# Designing a minibinder against a ribonuclease P protein

How do you cover a hydrophobic patch that is surrounded by arginine and lysine? That was the problem posed by this site on the ribonuclease P protein component of Desulfofervidus auxilii. A binder had to supply nonpolar surface while leaving the nearby charges either solvated or paired. All structures and outcomes here came from computer predictions, and none was measured in an assay.

Target sequence: MKLFGFSKKEHIRKRKDFLAVIASGQKLQTEHFIIYMKVNSQPFSRLGITVSRQVGKAVQRNRVKRLLREFFRLHKKDFYRGLDLVIIAKKGAADLTYQQVSGELSKVLRCKD

Starting binder: QIELLKFKSNKEAFEFAKDVYLKLKEKYSREEFVSLMGKVLEKILGDDDEIDDDFFDLIQDAVNILEGEEADSSNLKEHLNALASRGEEYLNQ

Structure prediction before any mutation:
């Protein structure tokens, strides 16, 4: 079993699923991210990411997405149960290193950096 | 009396959107507001349930308005008009 993989089933791909997490999930916030999280009924966690055009150019947005996917891949085993996690990037997120991303998210999600 | 929404700047449009949203938020729970937002998005983007960049831009605008941050989207005016229209509908119930 691939402990640090990130398959399509672990991705929130439907608008309705994405909106459901925002509607009823717990909201958390850091300097560069807004996070909504909701316990799901799956045996695994899922990730949805919003990095709009206001954050930067396509290359910058794709880098932010990659850093967030890397964080999820490395920390999903630390969640006590299956979580649907929606992360919305704010302005300034494109300037962060992985360590800065991991530090911000670990603090609010209460997982080891 | 129906008036066309005309704004002098993005800041003025953003402040109007915040006022409309705050009135709706005080009347409806977050779950009810997101349900309304989903209906608005369906009218703007169509009935396809797949996520694309236009969906992300509109979600970012809505969240920026909700959290008091400045909106920066090519769809800002369209989004504000949809919220105003749906807000009027809910306020008249």
């Amino acid at each position: 079993m691939k402990l640090f993989g990130f398959s399509k089933k672990e991705h929130i791909r439907k608008r309705k699923d994405f909106l459901a997490v925002i509607a009823s999930g717990q909201k958390l916030q850091t300097e560069h991210f807004i996070i909504y999280m909701k316990v799901n009924s799956q045996p695994f966690s899922r990730l949805g990411i919003t990095v709009s055009r206001q954050v930067g150019k396509a290359v910058q947005r794709n880098r932010v997405k990659r850093l967030l996917r890397e964080f999820f891949r490395l920390h999903k085993k630390d969640f006590y149960r299956g979580l649907d996690l929606v992360i919305i990037a704010k302005k300034g997120a494109a300037d962060l290193t992985y360590q800065q991303v991991s530090g911000e998210l670990s603090k609010v999600l209460r997982c080891k950096d | 009396q129906i008036e066309l929404l005309k704004f002098k700047s993005n800041k003025e449009a953003f402040e109007f959107a915040k006022d409309v949203y705050l009135k709706l938020k005080e009347k409806y729970s977050r779950e009810e507001f997101v349900s309304l937002m989903g209906k608005v998005l369906e009218k703007i983007l169509g009935d396809d349930d797949e996520i694309d960049d236009d969906f992300f831009d509109l979600i970012q605008d809505a969240v920026n308005i909700l959290e008091g941050e400045e909106a920066d989207s090519s769809n800002l005016k369209e989004h504000l008009n949809a919220l105003a229209s749906r807000g009027e509908e809910y306020l008249n119930q």

The 93-residue binder met the target in three places. Helix 2 lay against target Leu19, Ile22 and Ala23, and the acidic loop after it wrapped around target Arg15. Helix 3 ran past target Phe18 and Arg53 and across the neighbouring strands. Each mutant was made from the best design so far and compared with it, and every edit refers to a binder residue.

## Helix 2 and the acidic loop

The first mutant combined Arg30Asp with Asp49Tyr and was predicted to bind far worse. Binder Arg30 had hydrogen-bonded to the backbone of target Ile22, Ala23 and Gly25, and binder Asp49 to that of target Arg15 and Lys16. Aspartate cannot replace arginine as a donor, and tyrosine is no compact acceptor, so either edit could have been responsible. The model gave no reliable pose to inspect.

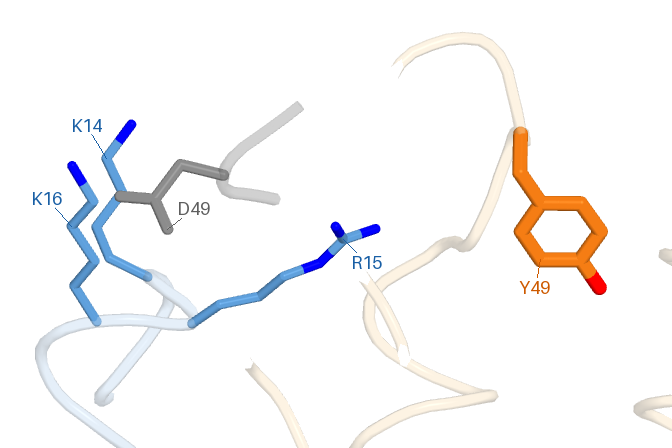
Asp49Tyr is overlaid on the earlier pose near target Lys14, Arg15 and Lys16, with the old side chain gray, the new one orange and target residues blue. These views use one predicted model apiece and draw its polar contacts as dashes; the description keeps to bonds found in a majority of the models.

Val34Leu with Val63Leu ranked far lower. Binder Val34 had rested against target Leu19, Ile22 and Ala23, and binder Val63 against target Ile88. With the leucines, the complex could not be placed with confidence. Perhaps one of these sites lacked room for a longer, differently branched side chain.

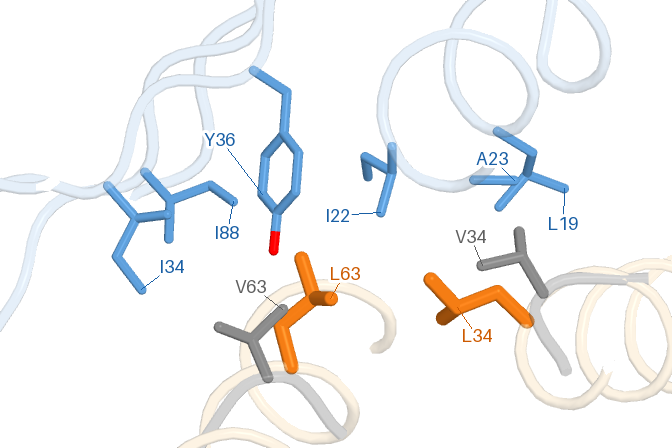
Val34Leu and Val63Leu are shown with target Leu19, Ile22, Ala23 and Ile88.

Ile51Ser left the ranking about where it was and was not kept. The isoleucine had touched target Arg13, Lys14, Arg15 and Phe18. Serine instead hydrogen-bonded to the backbone of target Arg13, which also gained a salt bridge from binder Glu50. The new polar contacts may have offset the lost packing.

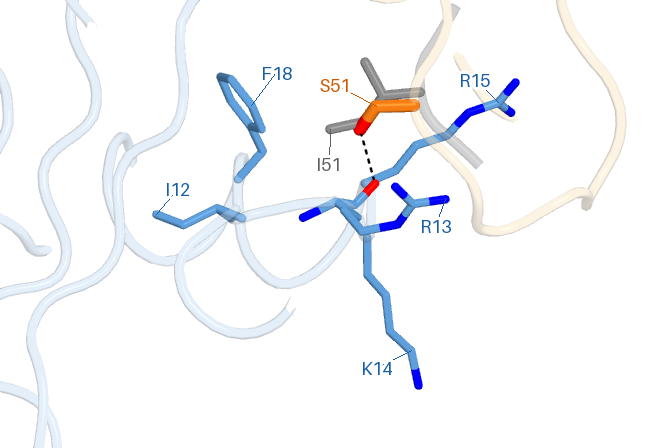
Ile51Ser is shown beside target Arg13, Lys14, Arg15 and Phe18.

With Met37Val and Gly46Glu, the modelled interaction got much weaker. Binder Met37 had only grazed target Leu19, whereas the backbone of binder Gly46 had hydrogen-bonded to target Arg15. Glycine allows turns that other residues resist, so a distorted loop is plausible, but no dependable pose emerged and neither edit was tested alone.

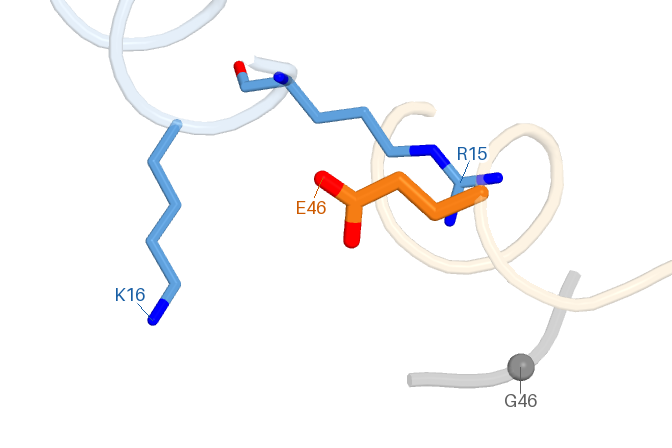
Gly46Glu is overlaid on the earlier pose near target Arg15 and Lys16.

## Around target Phe18 and the edge of the interface

Asn75Ile made no appreciable difference to the ranking, and the starting design remained the best so far. Neither side chain at this helix 4 position kept a steady contact with the target.

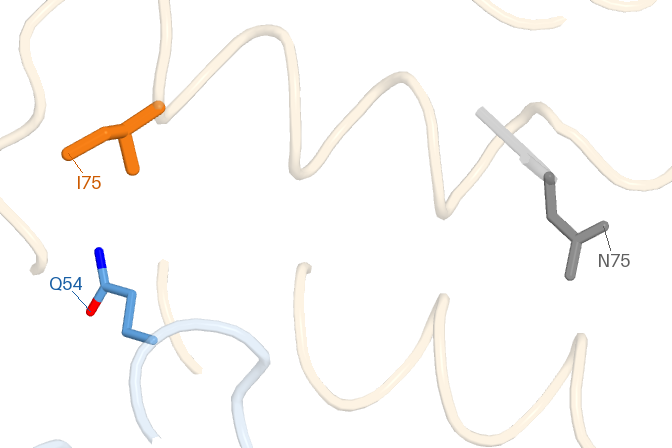
Asn75Ile is shown with target Gln54, with the old binder laid onto the new pose.

Ile51Pro with Asp72Glu gave a predicted gain, and both edits were carried forward. Proline touched the same target residues as isoleucine had. Binder Asp72 had brushed target Gln54 and Lys91, while the glutamate found no lasting partner, and binder Asp52 lost its salt bridge to target Arg15. These contacts did not explain the gain. Proline may have stiffened the loop in a useful shape, though its effect was not isolated.

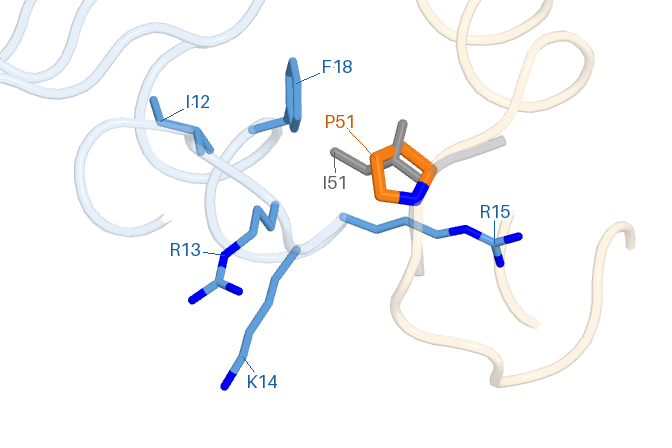
Ile51Pro is shown with target Arg13, Lys14, Arg15 and Phe18.

The mutant carrying Ile59Leu, Asn75Ile and Glu78Lys ranked higher and became the best design so far. In helix 3, Ile59 had leaned on target Leu19, whereas leucine reached target Phe18 and Ile22. Binder Glu67 also gained a hydrogen bond to target Tyr36. A closer fit to the hydrophobic patch is a reasonable guess, since binder positions 75 and 78 made no steady target contact, but an indirect contribution from them remained possible.

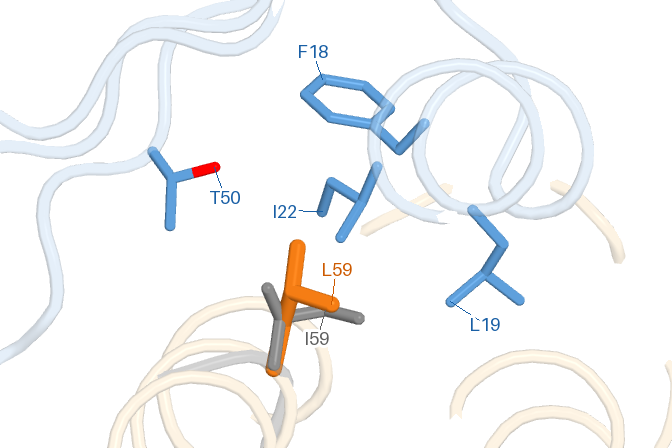
Ile59Leu is shown among target Phe18, Leu19, Ile22 and Thr50.

## Where helices 2 and 3 meet the target

Glu31Gly, Asp53Pro and Leu59Tyr together produced a large predicted loss. Binder Glu31 had touched target Ala23, binder Asp53 had formed salt bridges with target Arg53 and Arg61, and binder Leu59 had sat on the hydrophobic patch. The model settled on no trustworthy arrangement. Glycine and proline can both destabilize helices, and tyrosine might have crowded the patch, so all three edits were suspects.

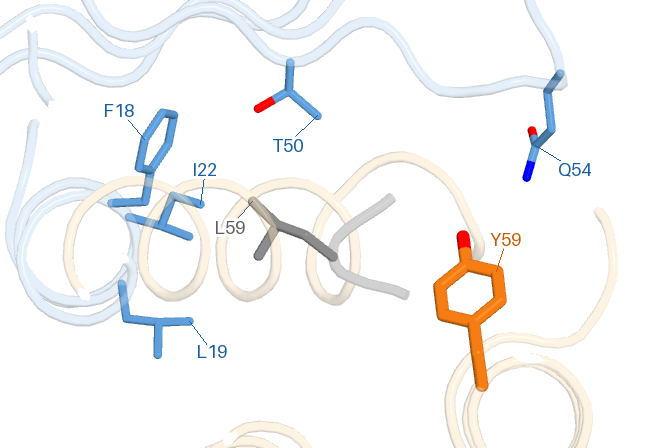
Leu59Tyr is overlaid on the earlier pose near target Phe18, Leu19, Ile22 and Thr50.

Arg30Ala with Glu31Asp was much less likely to bind, by the model. Binder Arg30 had bonded to the backbone of target Gly25 and lain against target Tyr36, while binder Glu31 met target Ala23. The new pose was uncertain. Alanine has neither the reach nor the donors of arginine, although aspartate's poorer fit to a helix could also have mattered.

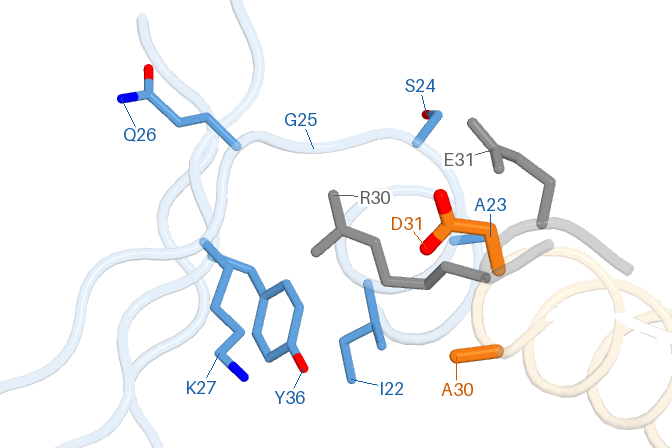
Arg30Ala and Glu31Asp are shown with target Ile22, Ala23, Gly25 and Tyr36.

The combination of Arg30Lys, Gly38Met and Asp48Glu ranked lower. Lysine traded arginine's contacts with target Gly25 and Tyr36 for a bond to the backbone of target Ile22 and contact with target Ala23. The methionine reached target Lys16 and Leu19, and the glutamate kept its backbone bond to target Arg15. However, the side chain of binder Asp49 lost its bonds to the target backbone. The added packing apparently did not cover the losses.

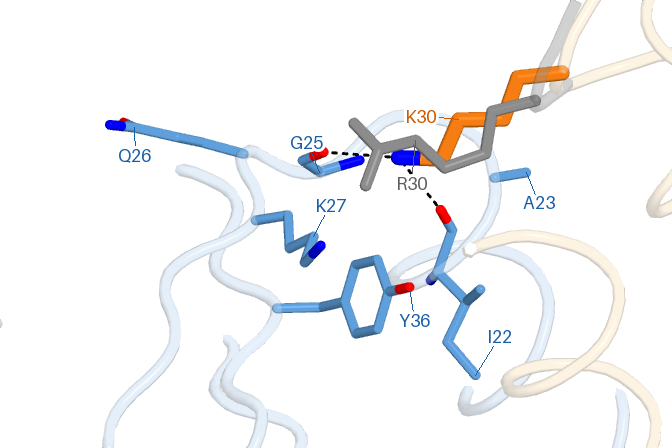
Arg30Lys is shown with target Ile22, Ala23, Gly25 and Tyr36.

## Helix 3 and the target's strands

With Gln60Arg, the modelled interaction got much stronger, and this mutant became the best design so far. Glutamine had touched target Ser52. Arginine hydrogen-bonded to target Thr50 and lay along target Thr50, Val51 and Ile88.

Charge alone would have argued against this edit. It put a cation near target Arg53, and binder Asp53 and Asp54 both lost their salt bridges to that residue. The likely explanation is that arginine's long nonpolar stem and donor-rich tip suited the strands well enough to outweigh those costs.

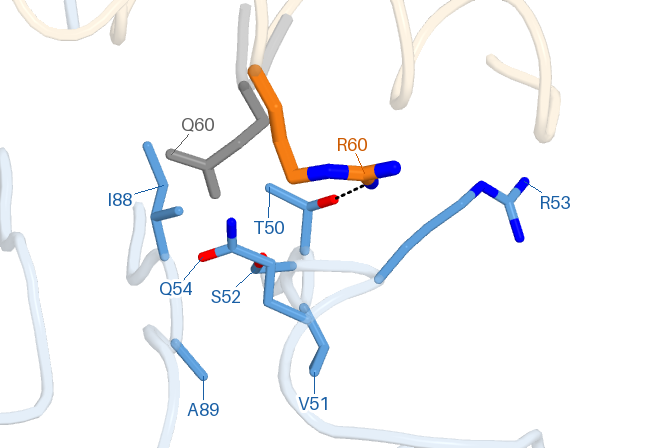
Gln60Arg is shown with target Thr50, Val51, Ser52, Arg53 and Ile88.

Phe56Ile with Arg60Gln was predicted to bind far worse. The glutamine went back to target Ser52 and Gln54, giving up arginine's strand contacts. Isoleucine kept target Thr50 and picked up target Ser52, but lost the ring's contact with target Phe18. Undoing Gln60Arg might have accounted for the whole drop, so the cost of Phe56Ile remained unclear.

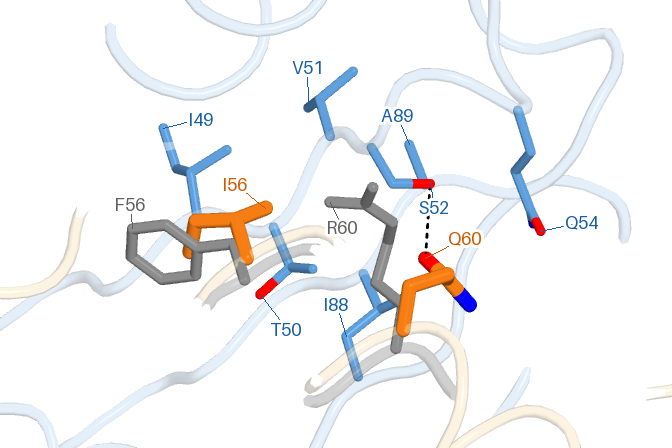
Arg60Gln and Phe56Ile are shown with target Thr50, Val51, Ser52, Gln54 and Ile88.

## The loop and aromatic residues around target Arg15

Pro51Gln ranked far lower. Proline had nestled against target Arg13, Lys14 and Arg15, whereas glutamine touched target Arg13 and Phe18. Lost packing was probably not the whole story, since serine had earlier replaced isoleucine here at little cost. Removing proline's backbone restraint and adding a long polar side chain may both have contributed.

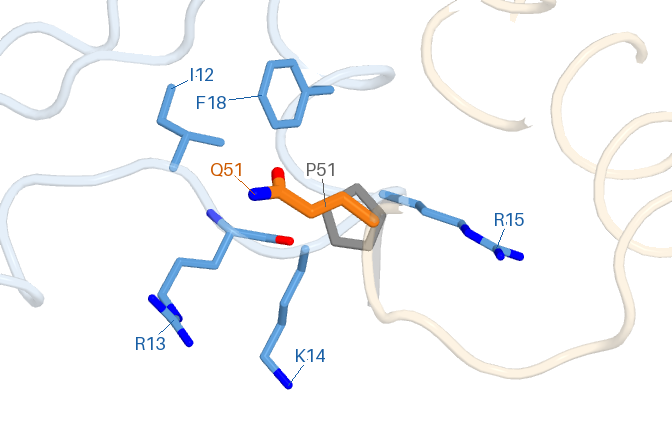
Pro51Gln is shown beside target Arg13, Lys14, Arg15 and Phe18.

Arg30Asp, Asp49Trp and Pro51Gln made the design much less likely to bind, by the model. The edits removed the side chains that had bonded to the target backbone at Ile22 and Gly25 and at Arg15 and Lys16, and no credible pose remained. Because Pro51Gln had caused a large predicted loss alone, this mutant said little about the other two edits.

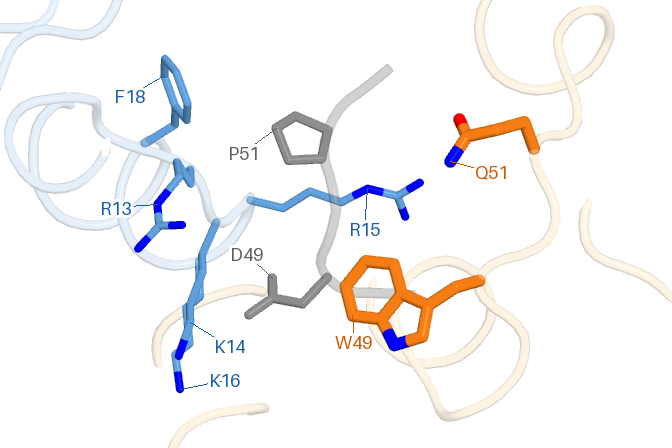
Asp49Trp and Pro51Gln are overlaid on the earlier pose near target Arg13, Lys14, Arg15, Lys16 and Phe18.

For Asp49Lys, Phe55Met and Glu67Asp, the result was a large predicted loss. Binder Asp49 had sat among target Lys14, Arg15 and Lys16, where lysine would probably be repelled. Binder Phe55 had covered target Arg15 and Phe18, and binder Glu67 had formed a salt bridge with target Lys27 that a shorter acid might not reach. The model could not place this mutant reliably, and the causes could not be separated.

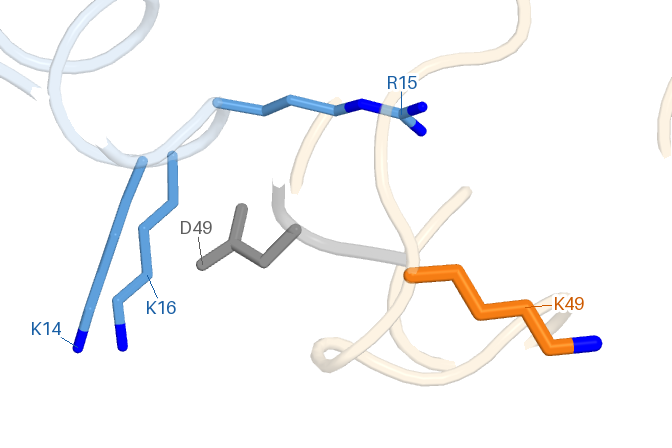
Asp49Lys is overlaid on the earlier pose near target Lys14, Arg15 and Lys16.

Phe55Tyr made the modelled interaction much weaker. Tyrosine still lay against target Arg15 and gained a hydrogen bond to its backbone, but it left target Phe18. Meanwhile, the side chain of binder Asp49 lost its bonds to the backbone of target Arg15 and Lys16. The added hydroxyl seems to have disrupted an existing network to make a bond of its own.

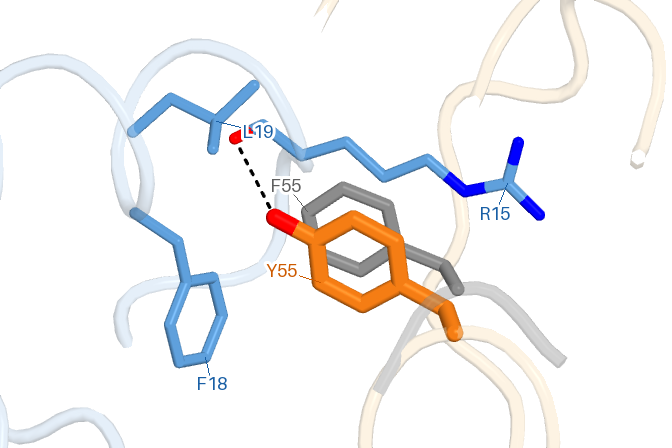
Phe55Tyr is shown with target Arg15, Phe18 and Leu19.

Asn10Asp with Phe56Asp was predicted to bind worse. Binder position 10, in helix 1, had no steady target contact either way. At binder position 56, the ring had touched target Phe18 and Thr50, while aspartate touched target Thr50 and Val51. Binder Arg30 also lost target Gly25 and Tyr36. Losing nonpolar cover over target Phe18 is the more plausible cause, though the edits were not separated.

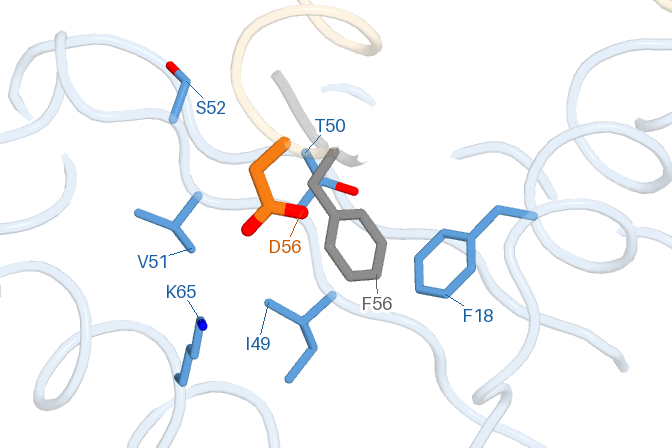
Phe56Asp is shown with target Phe18, Thr50, Val51 and Lys65.

Asp48Leu ranked far lower. The backbone of binder Asp48 had hydrogen-bonded to target Arg15, but the mutant docked differently, with leucine only skimming target Arg53. Glutamate had preserved that bond earlier, so an acidic side chain may have helped to orient the loop toward this basic stretch.

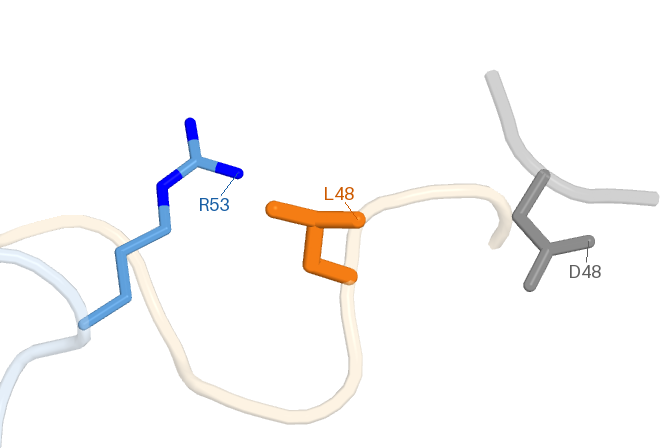
Asp48Leu is shown with target Arg53, with the old binder laid onto the new pose.

Glu50Arg brought a large predicted loss. Binder Glu50 had also held target Arg15 through its backbone, and the mutant had no convincing pose. Reversing the charge so near target Arg13 and Arg15 probably introduced repulsion, even though the original bond had not involved the binder's side chain.

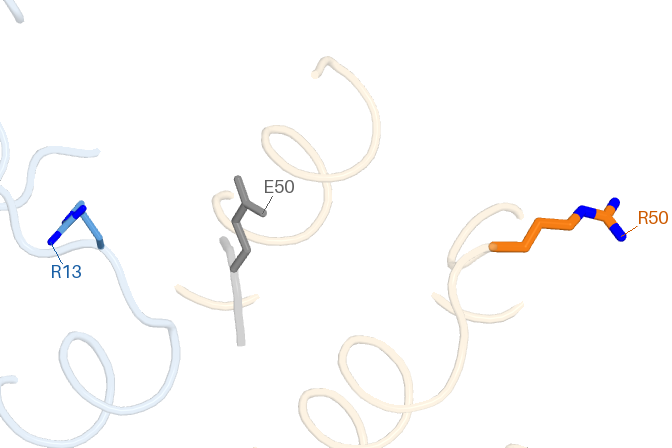
Glu50Arg is overlaid on the earlier pose near target Arg13.

## The whole interface

The best design overall was the Gln60Arg mutant, which also carried Ile51Pro, Ile59Leu, Asp72Glu, Asn75Ile and Glu78Lys. It ranked far higher than the start, and its interface was predicted with confidence.

Final binder: QIELLKFKSNKEAFEFAKDVYLKLKEKYSREEFVSLMGKVLEKILGDDDEPDDDFFDLLRDAVNILEGEEAESSILKKHLNALASRGEEYLNQ

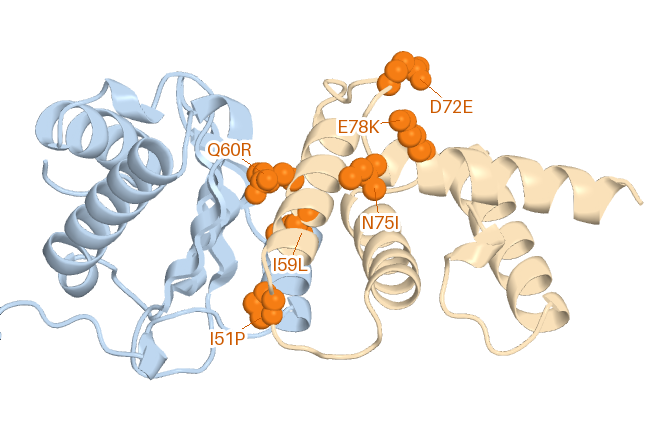
The final complex is shown with the target pale blue, the binder pale orange and the side chains that differ from the start as orange spheres.

Around target Arg15, the predictions favored an acidic binder loop that offered backbone hydrogen bonds from Gly46, Asp48 and Glu50, with Asp49 gripping the target backbone and proline at position 51. Over the hydrophobic patch they favored closely fitted nonpolar side chains, namely binder Val34, Phe55, Phe56, Leu59 and Val63. At the margins they favored long polar ones: binder Arg60 along target Thr50, Val51 and Ile88, binder Arg30 on the backbone of target Ile22 and Gly25, and binder Glu67 opposite target Lys27.

The evidence was firmest at binder positions 48, 50, 51, 55 and 60, where single edits changed the outcome. The other preferences rested on contacts and combined edits. The predictions argued against replacing the loop's acids with basic or greasy residues, against glutamine at 51 and a hydroxyl on the ring at 55, and more tentatively against extra bulk over the patch. Even on this basic target, they favored a positive side chain where its length and hydrogen bonding suited the local surface.